# A helical minibinder against a Methanoculleus plasmid stabilization protein

## The starting design and how it sat

The starting design was a 92-residue minibinder with three helices, set against a plasmid stabilization system protein from Methanoculleus.

Target sequence, possibly one domain of the protein: MYALIYSPGAQKDVAGLPRDMAVRIHTSLKKIKADLYNHVRKLEGSFAVPLYSYRIGQYRCILTIEDNKLVIFVVEIGYKNISRKY

Starting binder sequence: MSPEERKRLKKELVKNAEELVKADKEFDDFMKKYAKIGIKNFSPEQKKEVNRLYDKENGVAFKILDLIIALKGDGDDGILPELIKLFKKLQQ

The predicted pose of the binder on its target:
């Protein structure tokens, strides 16, 4: 089991989504845990920690990954254009 | 914080880690039970239940985050590695 922990910002993001979509995103993140790095794209840039992008339909999740994929911090969830910030 | 309060927060962290493992399993078991239907085709009753399980799991995860922030803010730089070891133990 991987722990999915949403940052305060990501919590606000999911509160703004339809509930069915929030559940779909949560379920999708739980499914990729065994093969995590094959499903995410590492973002280029000068970040304090490594960031990854994961796409679910028209949404993207920005992740950081701790200690051999045991804790996944969801940093940001947004509609398809959030990757431009990164 | 006092040593007593730090001990209490670490005890609460262990409690919530145990609850997260249980809530994660409940969510996963529900989704496995209805895997062939898919979320889009859930009945109103099934949608209500998955939403309840989702909120339960996230509620526990949010408490864990708050505890981590408080303990790291008190200078416990080893709290995240300790939590990861705890999750490994609980998954046996």
């Amino acid at each position: 089991m991987y722990a999915l922990i949403y940052s305060p910002g990501a919590q606000k993001d999911v509160a703004g989504l339809p509930r069915d979509m929030a559940v779909r995103i949560h379920t999708s993140l739980k499914k990729i845990k065994a093969d995590l790095y094959n499903h995410v794209r590492k973002l280029e840039g000068s970040f304090a920690v490594p960031l990854y992008s994961y796409r679910i339909g028209q949404y993207r999740c920005i992740l950081t990954i701790e200690d051999n994929k045991l804790v996944i911090f969801v940093v940001e969830i947004g509609y398809k254009n959030i990757s431009r910030k990164y | 914080m006092s040593p007593e309060e730090r001990k209490r927060l670490k005890k609460e962290l262990v409690k919530n880690a145990e609850e997260l493992v249980k809530a994660d399993k409940e969510f996963d078991d529900f989704m496995k039970k209805y895997a062939k239907i898919g979320i889009k085709n859930f009945s109103p009753e099934q949608k209500k239940e998955v939403n309840r399980l989702y909120d339960k799991e996230n509620g526990v995860a949010f408490k864990i985050l708050d505890l981590i922030i408080a303990l790291k803010g008190d200078g416990d730089d080893g709290i995240l590695p300790e939590l990861i070891k705890l999750f490994k133990k609980l998954q046996q």

Binder helices 1 and 2 met the target helix bearing R19, V23, H26 and K30, with binder F27 and Y54 supplying aromatic packing and nearby acidic residues forming salt bridges. Helix 3 lay against the target's N-terminus and its D67 and L70. All structures and binding changes were computed predictions, unconfirmed by measurement. Each variant was made from the baseline, the best design up to that point, and every mutation was in the binder.

## The face over the target's H26

Adding F27Y+Q91R was predicted to leave binding about the same, so the baseline stayed. Y27 kept the ring's contacts with target H26 and K30, lost V23 and hydrogen-bonded to T27. R91 still touched target M1 but lacked the glutamine's hydrogen bond to its backbone.

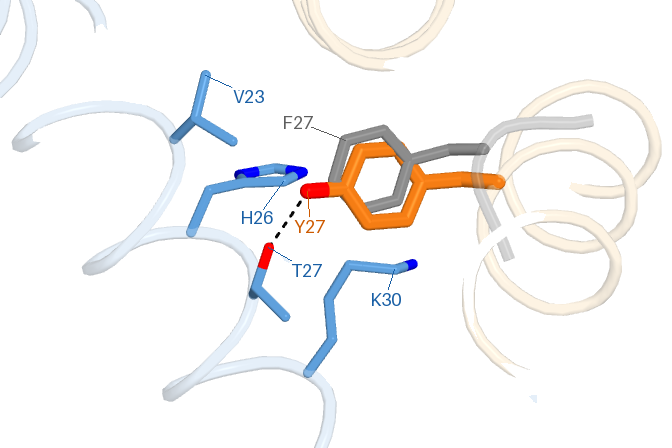
F27Y beside target V23, H26, T27 and K30, with the old side chain gray, the new one orange and target residues blue. In every panel, a dashed line is a polar contact in that particular model; the text follows the consensus of the predictions, so the two can differ.

With F27V+N58G, the binder's modelled hold was looser, and the variant was dropped. F27 had covered target V23, H26, T27 and K30, whereas N58 had only grazed target Y6 and H26. The variant could not be placed reliably. Valine may have been too short to replace the ring, or glycine may have destabilized helix 2.

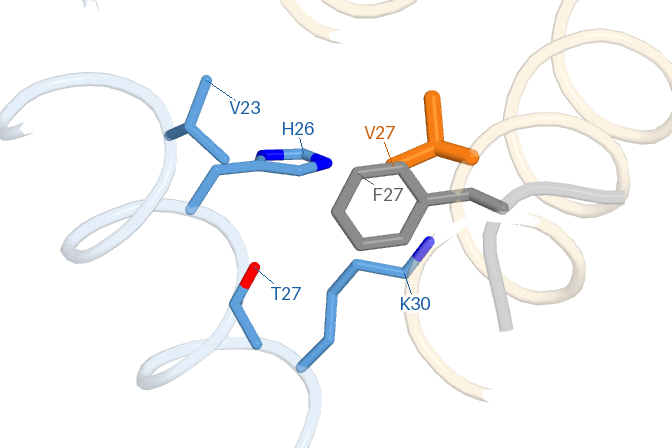
F27V with target V23, H26, T27 and K30.

Between the baseline and Y54F+P81K, the better predicted binder was the variant, which became the new baseline. On helix 2, F54 retained the tyrosine's contacts with target A22, V23 and H26 and added V14 and R19. A ring without a hydroxyl plausibly suited this largely nonpolar patch. Position 81 made no lasting target contact in either form, but replacing its proline could also have helped by steadying helix 3.

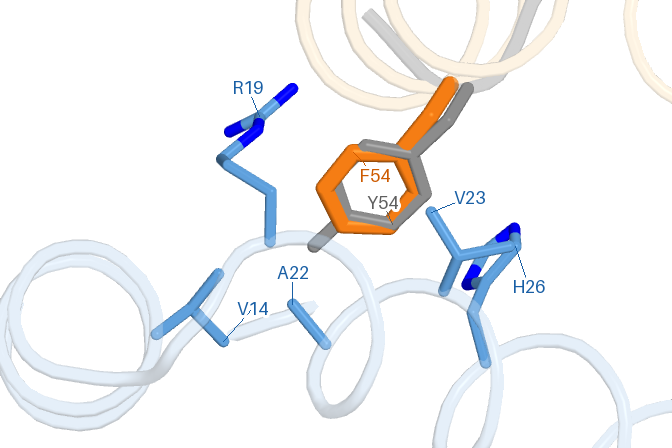
Y54F among target V14, R19, A22, V23 and H26.

Introducing S43T+E57D was expected to weaken binding, and neither mutation was kept. Binder E57 had both hydrogen-bonded to target H26 and formed a salt bridge with target K30. Aspartate, one methylene shorter, kept only the hydrogen bond, suggesting that reach mattered. Loop position 43 stayed off the target, and a new contact between binder I39 and target R24 did not compensate.

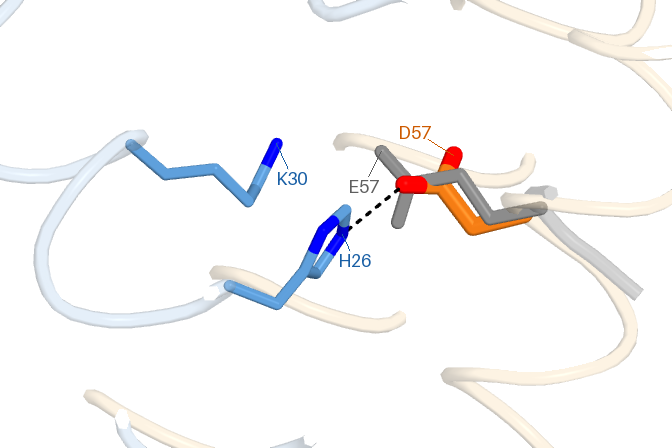
E57D next to target H26 and K30.

For F54H+N58V, the computed hold was far looser, leaving the baseline in place. F54 had occupied the patch around target V14 and V23, with binder N58 against target Y6. No trustworthy arrangement emerged for the variant. A smaller, more polar histidine may have suited that patch poorly, though valine, a weak helix former, could have contributed.

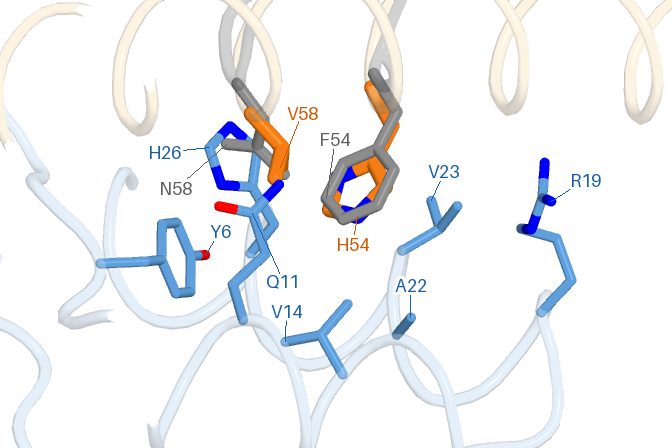
F54H+N58V with target Y6, Q11, V14, R19, A22, V23 and H26.

Of the baseline and E57Y+N58T, the variant was predicted to bind better, and both mutations were carried forward. Y57 gave up the glutamate's polar bonds to target H26 and K30. Instead it lay against target L4 and H26 and hydrogen-bonded to the L4 backbone, perhaps anchoring helix 2 to that strand. T58 touched target Y6, as asparagine had. The gain came despite binder L20, F54 and F87 losing contact with target A3, R19 and M1, respectively.

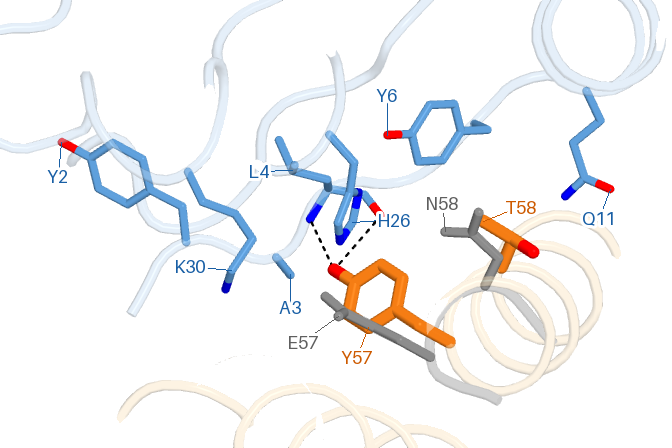
E57Y+N58T with nearby target residues, including L4, Y6, H26 and K30.

Adding F54L+Y57W was predicted to make binding far weaker, and the pair was discarded. L54 still met target A22, V23 and H26 but no longer reached V14. W57 rested on target L4, Y6 and H26 without the backbone hydrogen bond. Either loss could have mattered, and contacts also shifted elsewhere, so hydrophobic character alone seemed insufficient for this pair of positions.

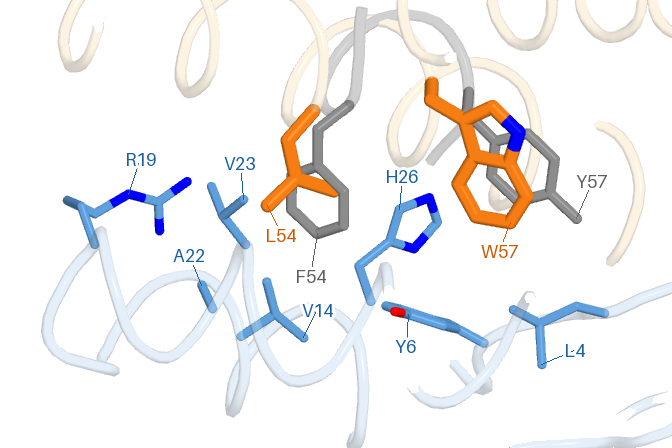
F54L+Y57W among target L4, Y6, V14, R19, A22, V23 and H26.

The change N51Q+F54D left the modelled grip far looser and was not adopted. Binder N51 had only brushed target R19 and V23, while F54 had sat against target V14, A22, V23 and H26. The variant's placement was too uncertain to read contacts from. The cost of burying a carboxylate in a nonpolar patch was a likely cause, although F54D was not tested alone.

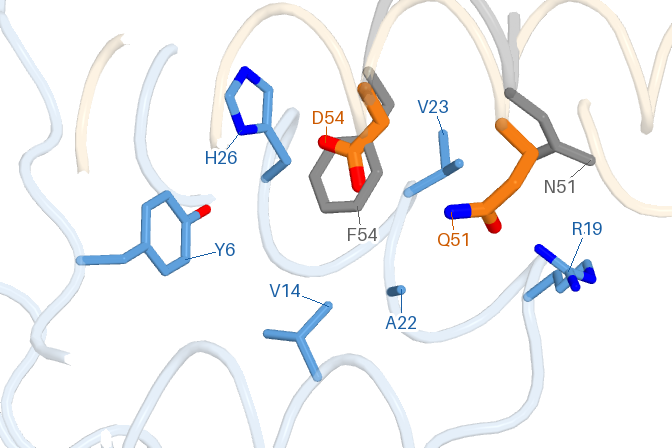
N51Q+F54D with target Y6, V14, R19, A22, V23 and H26.

## Outer positions and the target's N-terminal region

Between the baseline and E4A+A35E, neither was clearly the better predicted binder, so the baseline stood. Both positions lay on helix 1 and had no persistent target contact before or after. Moving a negative charge between them appeared to matter little.

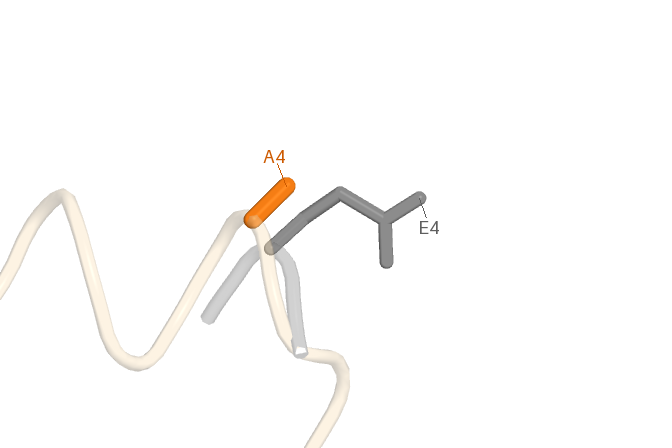
E4A, with no target residue near enough to be drawn.

Introducing F62L+Q91Y was expected to make little difference to binding, and the pair was not retained. L62 kept target Q11 but lost the phenylalanine's contact with P8. Y91 spread across target M1, Y2 and A3 while giving up the hydrogen bond to the M1 backbone. Binder D28 also lost its salt bridge to target K30, so gains and losses may have cancelled.

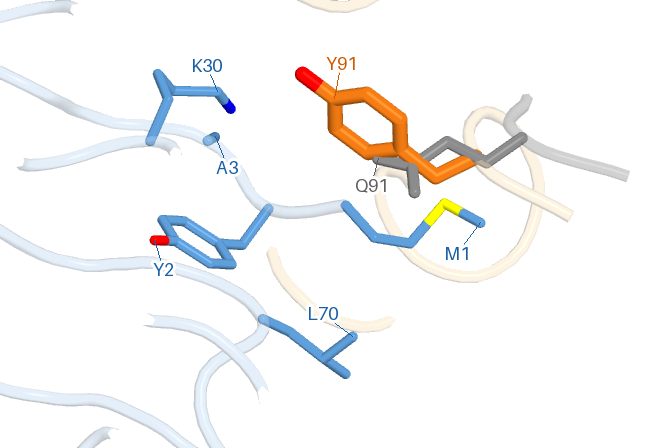
Q91Y beside target M1, Y2, A3, K30 and L70.

With T58Y+I68V, the computed hold loosened, and the baseline was kept. Where threonine had touched only target Y6, Y58 also reached Q11 and V14 and hydrogen-bonded to the Q11 backbone. Further along helix 2, V68 lost the isoleucine's contact with target F73. That loss, or the strain of fitting a large ring at 58, may have outweighed the added contacts.

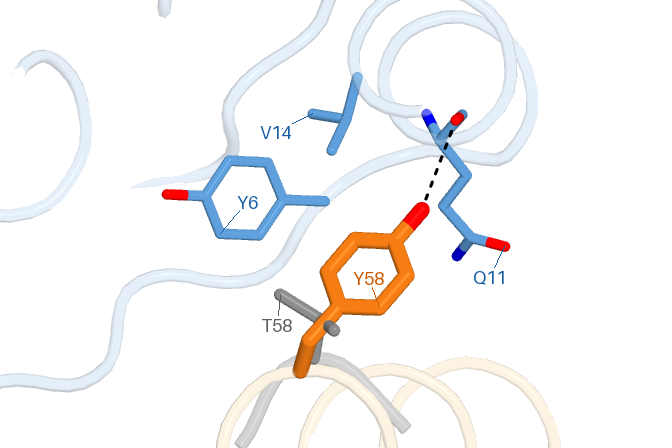
T58Y with target Y6, Q11 and V14.

Of the baseline and D24N+D77N, the baseline remained the better predicted binder. N24 still lay against target M1, but the aspartate's salt bridge to target K30 became a hydrogen bond from a neutral amide. Loop position 77 had no stable target contact either way. The lost charge pairing was the simplest explanation, though the two mutations were not separated.

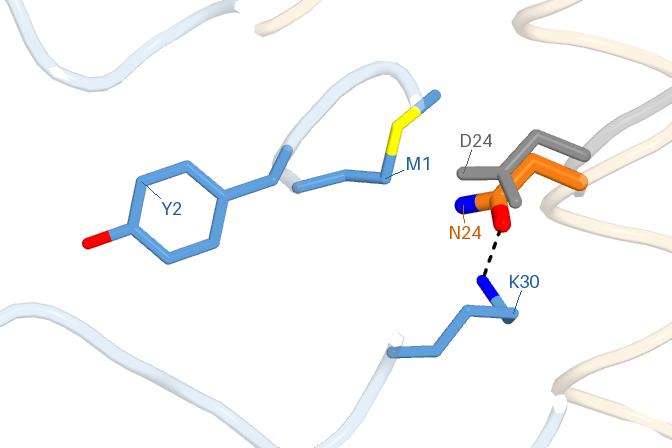
D24N near target M1, Y2 and K30.

## The target's L70–F73 strand and the wider interface

Adding F62K+I84A was predicted to make binding far tighter, and this variant became the baseline. K62 kept target Q11 and let go of P8. On helix 3, A84 stayed against target L70 and touched D67 in place of E66. These modest contact changes did not explain so large a gain. Alanine may have let the helix settle better, and lysine may have suited a partly exposed site, but neither was isolated.

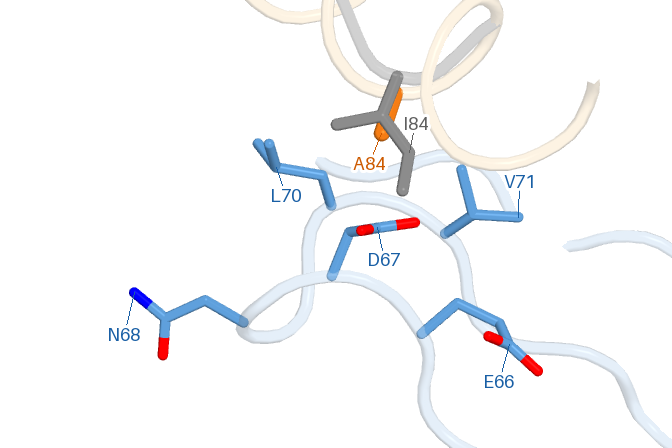
I84A beside target E66, D67, N68, L70 and V71.

For I68L+Q91K, the modelled hold was neither clearly tighter nor looser, and the baseline stayed. L68 preserved the isoleucine's contact with target F73. K91 remained against target M1 without the backbone hydrogen bond. As in the R91 and Y91 variants, losing that bond brought no evident net penalty.

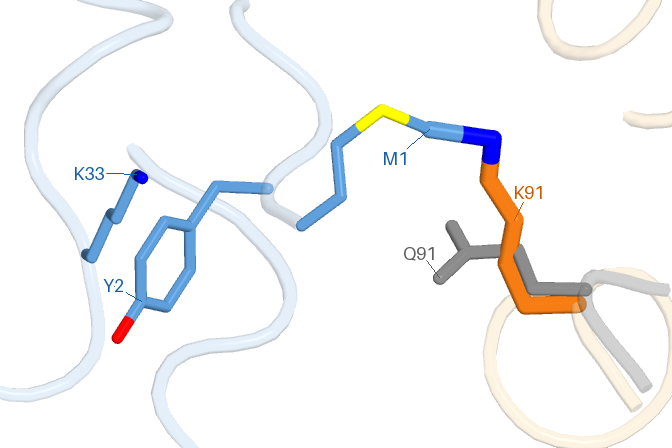
Q91K with target M1, Y2 and K33.

Between the baseline and F27R+F54R, the baseline was by far the better predicted binder and was retained. The two rings had shared the target surface around V23 and H26. In the variant the binder docked differently: R27 formed a salt bridge with target E76, while R54 met target F47 and Y86 and hydrogen-bonded to the target's K85 backbone. Two positive charges were probably a poor match for a nonpolar patch bordered by basic residues.

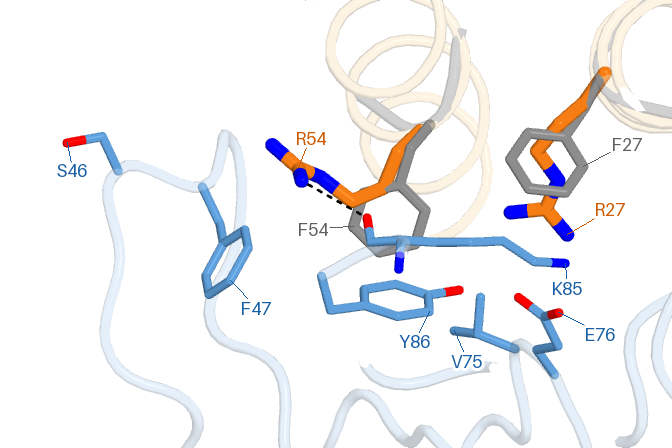
F27R+F54R, with the old binder overlaid on the new pose, near target S46, F47, V75, E76, K85 and Y86.

Introducing D28P+A84V was expected to weaken binding greatly, and both were dropped. P28 lost the aspartate's salt bridge to target K30, and V84 kept target L70 but not D67. Binder F27 shifted from target K30 to T27, and binder N51 released target R19 as F54 regained it. Proline, which cannot donate a backbone hydrogen bond, may have distorted helix 1. Valine also restored a branched side chain at 84, a possible further cost.

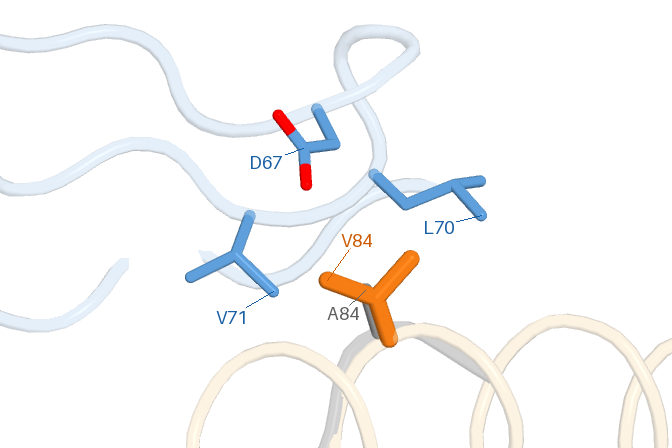
A84V next to target D67, L70 and V71.

The change L65S+L80F loosened the computed hold and was not kept. Binder L65 had covered target I5, S7 and P8, whereas serine offered only a hydrogen bond to the target's Y6 backbone. F80 kept the leucine's contact with target F73 and added E66. Meanwhile binder I68 lost target F73, and binder I69 picked up target P8. The new contacts apparently did not repay the lost nonpolar packing.

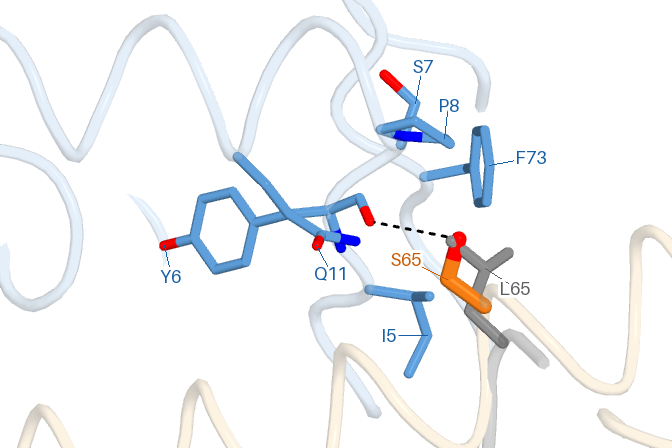
L65S with target I5, Y6, S7, P8, Q11 and F73.

## The whole interface

The best design carried Y54F+E57Y+N58T+F62K+P81K+I84A. It was predicted to bind far better than the starting design, and its interface was modelled with confidence.

Final binder sequence: MSPEERKRLKKELVKNAEELVKADKEFDDFMKKYAKIGIKNFSPEQKKEVNRLFDKYTGVAKKILDLIIALKGDGDDGILKELAKLFKKLQQ

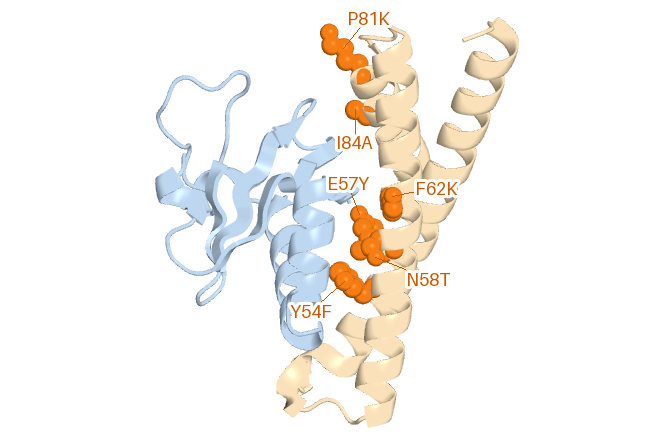
The final complex, with the target pale blue, the binder pale orange and side chains that differ from the start as orange spheres.

The predictions favored an aromatic core on the binder: F54 in the patch formed by target V14, A22, V23 and H26, Y57 reaching the target's L4 backbone, and phenylalanine or tyrosine at 27. Beside this core, the best design kept acidic D24 and D28 paired with target K30. Along the target's strands, the favored designs had nonpolar side chains, with L65 over target I5 and isoleucine or leucine at 68 against target F73. Threonine at 58, lysine at 62 and 81, and a small alanine at 84 each arrived in a favorable pair, so their individual worth remained unknown. Binder position 91 tolerated varied side chains.

The predictions disfavored variants with a charged or smaller residue at 54, valine or arginine at 27, a shortened acid at 57, a neutral amide at 24, serine at 65 or proline at 28, all likewise tested in pairs. Extra contacts from larger rings at 58, 80 or 91 brought no predicted improvement in the variants that carried them.